# Reshaping a minibinder for an HNH endonuclease

Our target is an HNH endonuclease.

Target sequence: MTTDDIWAEPYITEWNEDLTREHVKGRSMGWCEWCGKQHGTDMHHRRNRSQGGQWHPANVVHLCRDCHHWVTTNPADAEAVGLTLTHGQDLYDTPIALPLHDIYLHDNYLPKGRNA

Starting binder: QDEDERESAKEAVKYFVIVRKNYGEKDKDYVDYRGNRLKNMFRNRPEYLEDAIEYLEENLEEDPEYVKEVYEELKELKEELEQ

Predicted starting complex, target first:
């Protein structure tokens, strides 16, 4: 049974670039999901495409240009905070380690804290 | 660029309504966190607040309480910013 309620938490079974960009922009509210201080401009894959990463909201983070540059030039630090996944890490079990709390990305639409 | 930002503002409001509906009783702190981020976004980019309000107005057909609450919060923010 579909949810016809536009306010229901969506469940999408097949993701592509357009759907992923749309959901990530809504999740980020237009702001960098790491620093929270600048507009998001770049769609960063936590597991890159050459390693089998896909367009999926749990694998894509909206970053400002400065944070995207930081992730690219500091891979060990990015891995330590979950912005880049190491071999064997799971998309859903590896949080983004923000200063106040970890944020877990899901195959559902909304990130939330681990306690959810 | 501005067109993309305008659409992102509408999507951000939609996402917050979904958060309030599905987590409003389960995780009030999370809902408050997301609400504060949304309001800060509009404080930094007030030119998109009217677009967000209009989006909610177009979707008030059945008047669910959680949609009205978000709508009223954004209208209050608009009044705050105009002072």
């Amino acid at each position: 049974m579909t949810t016809d309620d536009i306010w229901a938490e969506p469940y999408i079974t097949e993701w592509n670039e357009d759907l992923t960009r749309e959901h990530v922009k809504g999740r980020s509210m237009g702001w960098c999901e790491w620093c929270g201080k600048q507009h998001g401009t770049d769609m960063h894959h936590r597991r890159n495409r050459s390693q089998g990463g896909q367009w999926h909201p749990a694998n894509v983070v909206h970053l400002c240009r400065d944070c995207h540059h930081w992730v690219t030039t500091n891979p060990a630090d990015a891995e330590a905070v979950g912005l880049t996944l190491t071999h064997g890490q799971d998309l859903y079990d590896t949080p983004i380690a923000l200063p106040l709390h970890d944020i877990y990305l899901h195959d559902n639409y909304l990130p939330k804290g681990r306690n959810a | 660029q501005d067109e993309d930002e305008r659409e992102s503002a509408k999507e951000a409001v939609k996402y917050f309504v979904i958060v309030r509906k599905n987590y409003g009783e389960k995780d009030k702190d999370y809902v408050d966190y997301r609400g504060n981020r949304l309001k800060n976004m509009f404080r930094n980019r007030p030119e998109y607040l009217e677009d967000a309000i209009e989006y909610l107005e177009e979707n008030l057909e059945e008047d669910p309480e959680y949609v009205k609450e978000v709508y009223e919060e954004l209208k209050e923010l608009k009044e705050e910013l105009e002072q």

Every structure and outcome here comes from computational prediction, not from measured binding.

## 1. N22H

We begin with N22H in the binder's first helix. The starting design, our first baseline, has no reliable placement on the target, so N22 has no contacts to report. Predicted affinity is lower. The candidate cannot be placed either, leaving the loss unexplained.

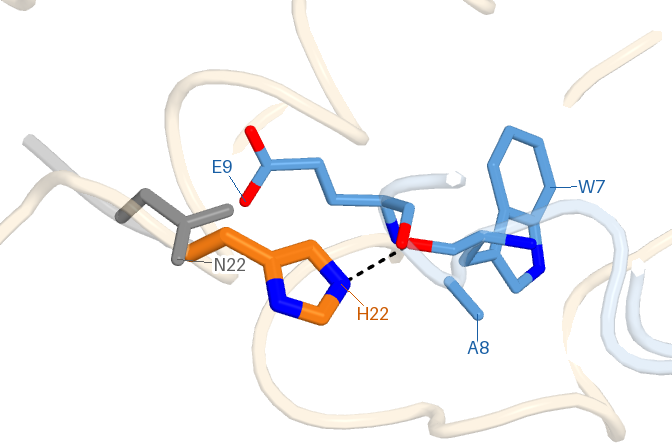
N22H is shown near target W7, A8 and E9, with the old side chain gray, the new one orange and target residues blue. Each close-up shows one of several predicted models, with close polar atoms joined by dashes; the text goes by what most predictions agree on, which may be fewer bonds.

## 2. Y15F, Y23L and R34Y

Next come Y15F and Y23L in helix 1, with R34Y in helix 2. This form is predicted to grip more tightly and becomes the baseline.

Now we have a credible complex. Binder F15 lies against target G26, R27, M29, Y109 and P111. Binder Y34 meets target M29 and P111, and L23 grazes that proline. Less polar side chains plausibly suit this patch, though we cannot divide the credit.

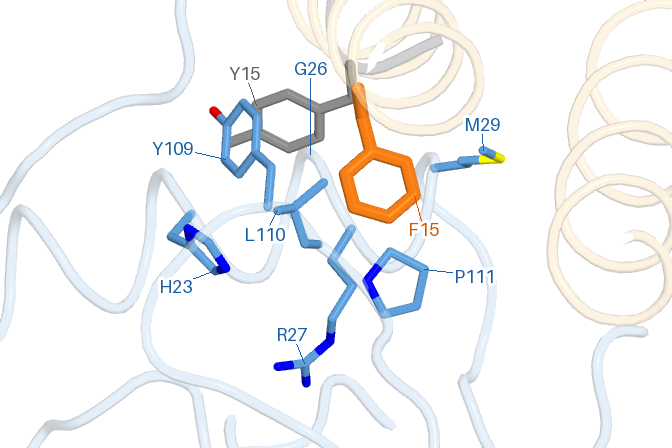
Y15F is shown with target G26, R27, M29, Y109 and P111.

## 3. F15W and M41N

F15W enlarges that newly placed ring, while M41N replaces a helix 2 methionine resting on target M29 and W31. The modelled grip loosens, and no dependable pose remains. Crowding, lost hydrophobic contact or both could be responsible, and we keep the baseline.

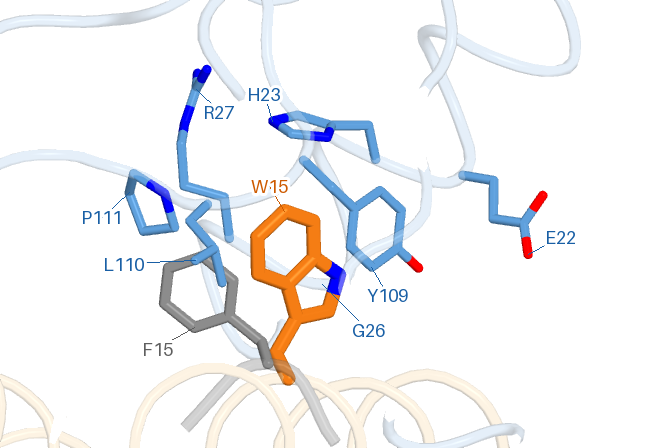
F15W is shown with target H23, G26, R27 and P111.

## 4. L23F and L38V

Binder L23 skims target P111, and L38, in helix 2, leans on target M29. The computed outcome of L23F with L38V is a large loss. Both replacements stay hydrophobic, so shape may matter, but we have no trustworthy pose to inspect.

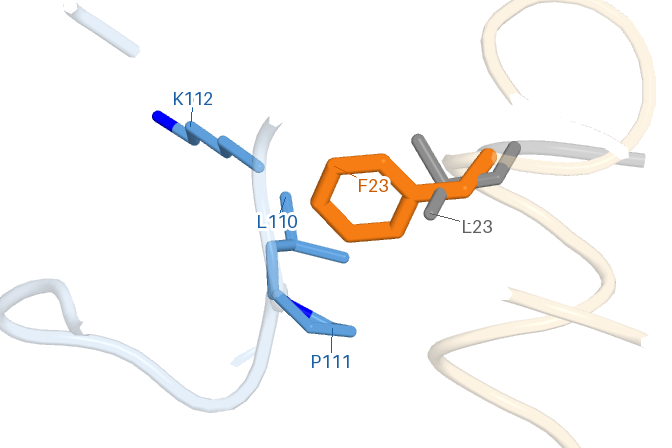
L23F, laid onto the earlier design's pose, is shown with target L110, P111 and K112.

## 5. N22R

Binder N22 now sits against target L110. With N22R, the prediction is a worse binder, with uncertain placement. Histidine also lost here, which suggests that the smaller asparagine fits better.

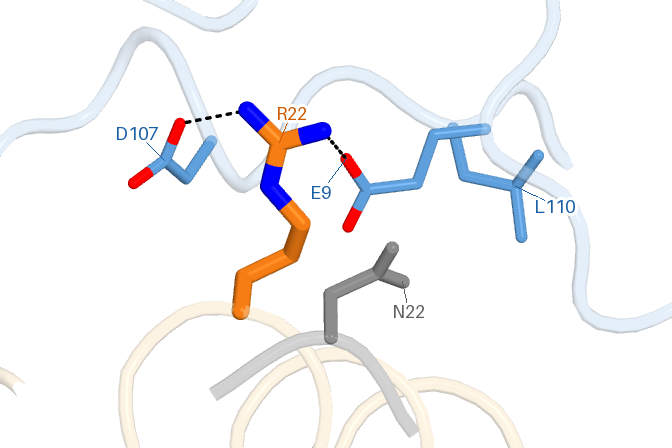
N22R is shown with target E9, D107 and L110.

## 6. D63S

D63S removes a charge from a binder loop that brushes target W7. Predicted affinity is similar, so the baseline stays.

Binder S63 grazes target T3, P64 meets the same threonine, and Y66 hydrogen-bonds to target D4. Meanwhile, binder K21 loses its salt bridge to target D5, and some packing on target P111 and W31 disappears. These changes may cancel out.

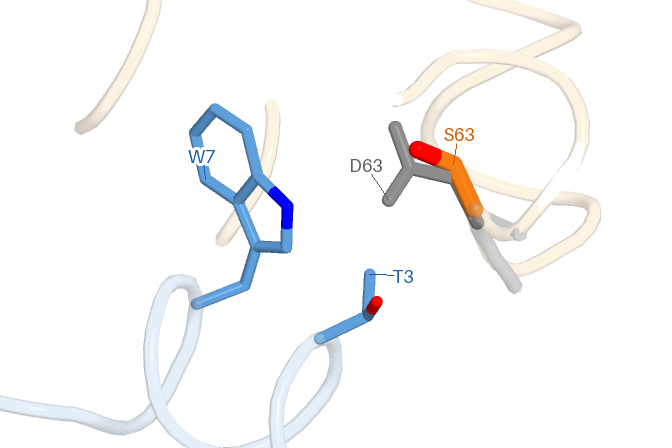
D63S is shown with target T3 and W7.

## 7. R45V

Another binder loop residue, R45, only just reaches target H39. The R45V form is expected to grip about as tightly, and we leave it behind. Valine makes no lasting contact, and a few contacts with target P111 and K112 drop away at little apparent cost. Position 45 seems peripheral.

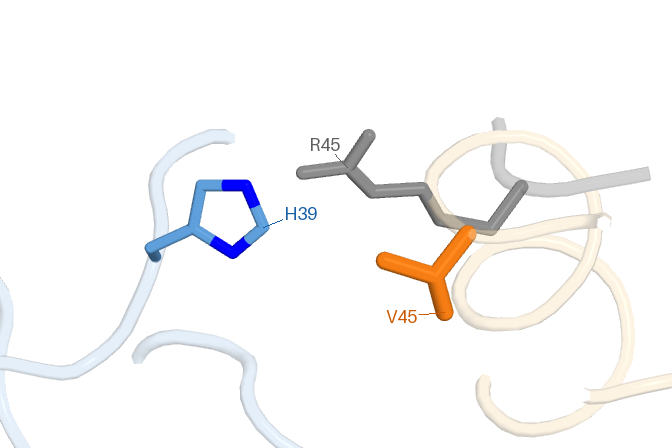
R45V is shown with target H39.

## 8. D29W and L38Y

Helix 2 is altered by D29W and L38Y, where D29 lightly contacts target H101 and L38 rests on target M29. The predicted grip loosens greatly, with no reliable pose. Either bulky ring might obstruct the fit.

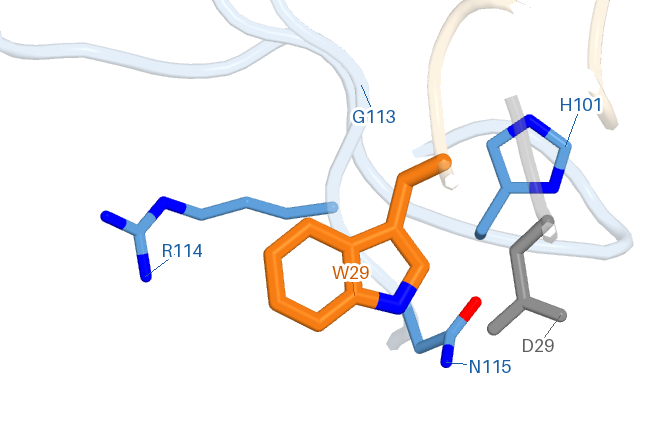
D29W is shown with target H101, G113, R114 and N115.

## 9. V17Y and L38F

V17Y changes a helix 1 contact with target W7, and L38F changes the leucine beside target M29. The predicted outcome is a loss, again without a convincing pose. Every candidate replacing L38 has lost ground, hinting that leucine fits best, although each carried a second replacement.

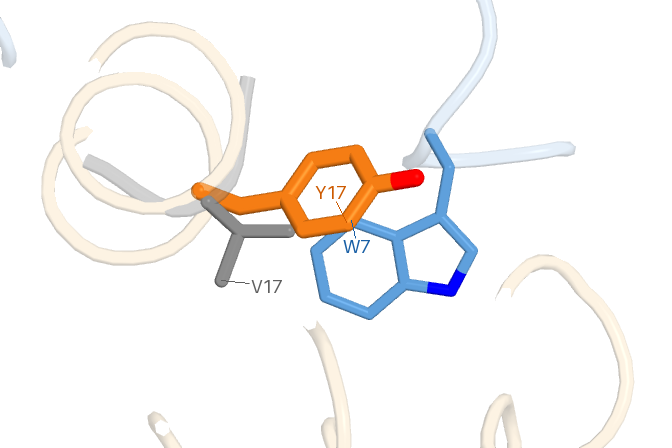
V17Y is shown with target W7.

## 10. S8I and D63N

Binder S8, in helix 1, has no steady partner, while D63 brushes target W7. S8I with D63N gives a better predicted binder and a new baseline.

Binder I8 nestles against target K25, M29 and G30. N63 meets target W7 and hydrogen-bonds to target D5. Binder F15 trades target M29 and Y109 for H23. Added hydrophobic surface and less negative charge near an aspartate may both help.

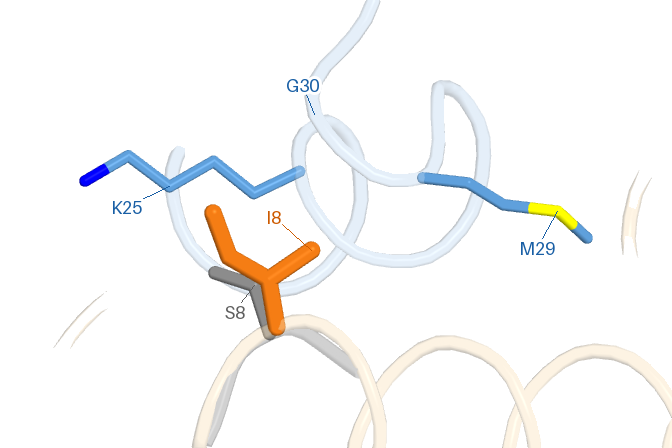
S8I is shown with target K25, M29 and G30.

## 11. K21R

K21R replaces a helix 1 lysine that scarcely reaches target A8. Modelled affinity is higher, and we carry it forward.

The arginine hydrogen-bonds to the backbone of target I6 and A8 and lies against target E9. Its several hydrogen-bond donors probably help it span two backbone sites. The pose also shifts, bringing binder E11 and K14 to target T3, although that glutamate now approaches the like-charged target D4.

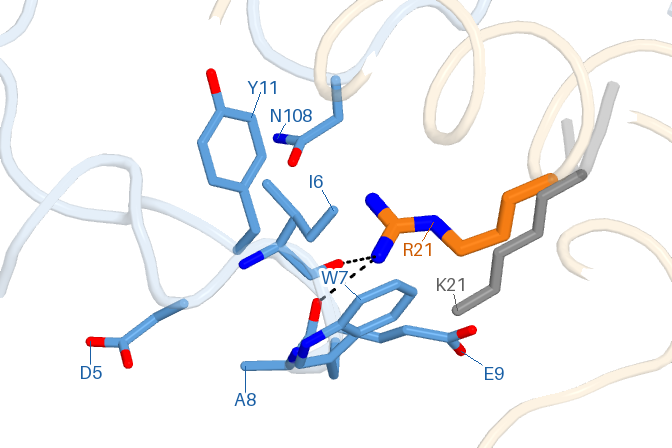
K21R is shown with target I6, A8 and E9.

## 12. K10L

Binder K10, also in helix 1, makes glancing contact with target D4. The K10L form is predicted to grip less tightly. Leucine finds no stable partner, and binder E11 and K14 lose target T3. Perhaps the positive charge helped hold this helix beside the acidic stretch.

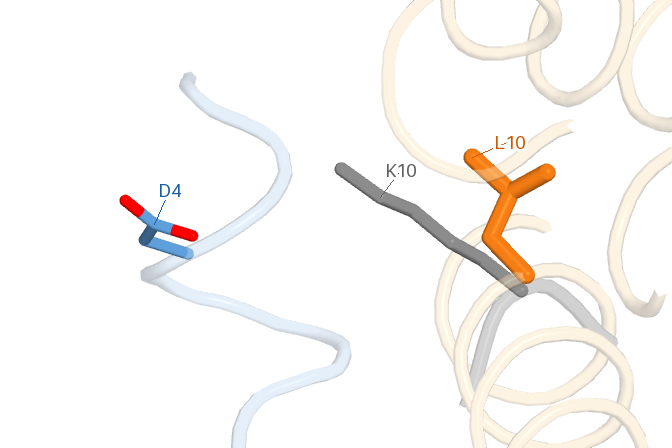
K10L is shown with target D4.

## 13. K14L and N59W

Binder K14 hydrogen-bonds to target T3, touches target I6 and forms a salt bridge with target D4. N59, in helix 3, contacts and hydrogen-bonds to target W7. With K14L and N59W, the computed grip loosens sharply.

The pose shifts, and both new side chains lie on target W7 without those polar bonds. Hydrophobic contact apparently fails to compensate, though neither replacement can be blamed alone.

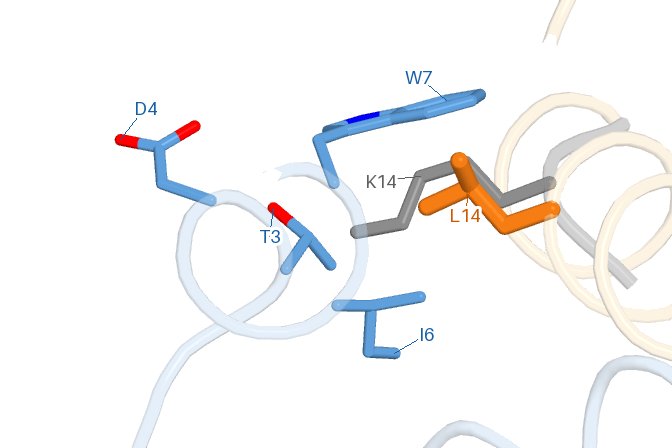
K14L is shown with target T3, D4, I6 and W7.

## 14. Y33R

Y33R replaces a helix 2 tyrosine seated against target L98, H101 and I103. The predicted outcome is an improvement, and the baseline advances.

The arginine merely grazes target H101, so its own contacts do not explain the gain. A shifted pose might: binder I8 reaches target K25, and K14 reaches target W7. Binder E11 leaves target T3 and D4 for E22.

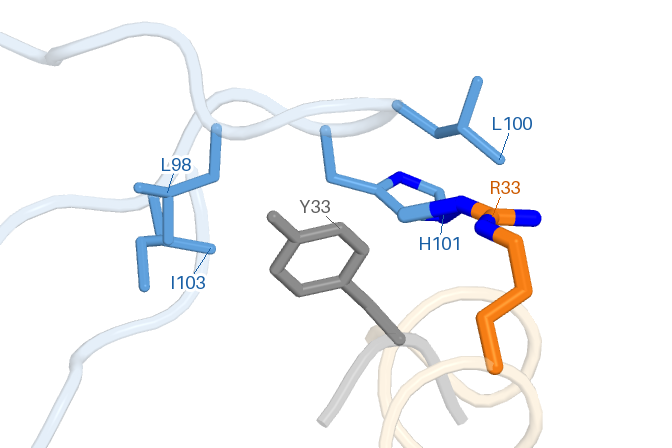
Y33R is shown with target L98, L100, H101 and I103.

## 15. V67I

In helix 4, binder V67 rests on target W7. V67I brings essentially no change in predicted binding, so valine stays. Isoleucine touches the same ring, and its extra carbon seems to add little.

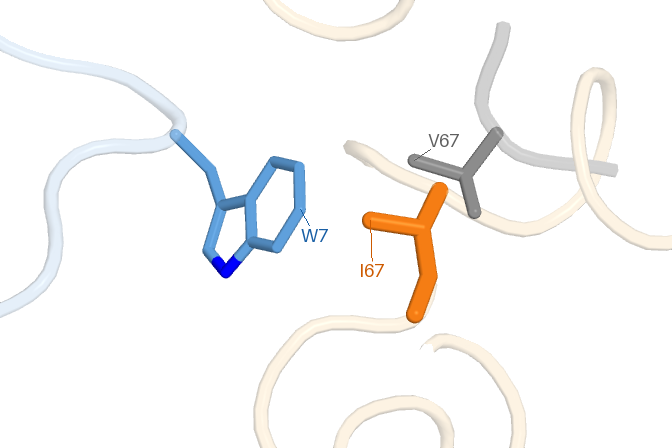
V67I is shown with target W7.

## 16. E11A and E62K

Binder E11 lies against the like-charged target E22, while E62, in helix 3, has no persistent contact. With E11A and E62K, predicted affinity is higher, and we keep both.

Binder A11 fits against target E22 and K25, K62 reaches target W7, and K14 gains a salt bridge with target E22. Exchanging repulsion for attraction is a likely contribution, but neither replacement is tested alone.

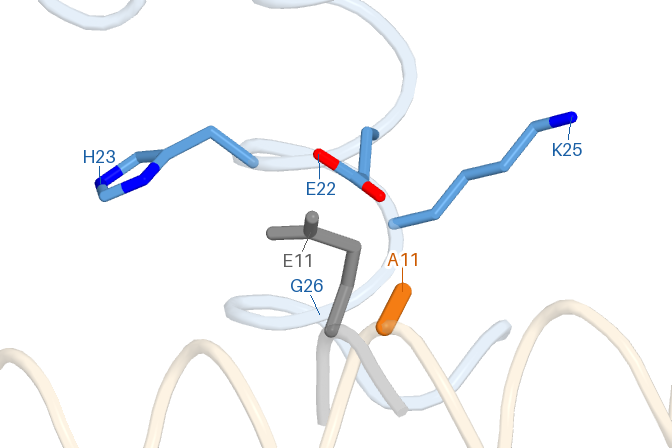
E11A is shown with target E22, H23, K25 and G26.

## What this target wants

The best design carries S8I, E11A, Y15F, K21R, Y23L, Y33R, R34Y, E62K and D63N. It is predicted to bind far better than the start, with a confidently modelled interface.

Final binder: QDEDEREIAKAAVKFFVIVRRNLGEKDKDYVDRYGNRLKNMFRNRPEYLEDAIEYLEENLEKNPEYVKEVYEELKELKEELEQ

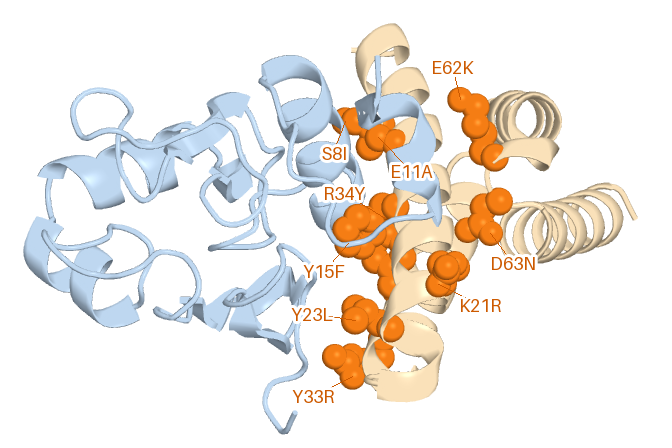
The final complex shows the target in pale blue and the binder in pale orange, with side chains that differ from the start as orange spheres.

The predictions favor covering three mostly nonpolar landmarks. Target W7 is surrounded by binder V17, I18, Y55, L56 and V67, together with K14, N59, K62 and N63. Target M29 takes aliphatic I8 and L38, alongside Y34 and R37. Target P111 takes aromatic F15 and Y30 and aliphatic L23.

Around these, they favor a positive binder K14 facing target E22, with a small, neutral A11 beside it. Polar groups on binder D27, Y34 and N63 supply hydrogen bonds to the target backbone. Arginines at binder positions 21 and 33 each help when introduced, although neither is among the final interface's main contacts.

The predictions argue against larger residues at binder position 22 and against swapping K10 for leucine. More tentatively, because these replacements came in pairs, they discourage enlarging F15, replacing L38, stripping the polar groups from positions 14 and 59, or leaving an acidic side chain against target E22.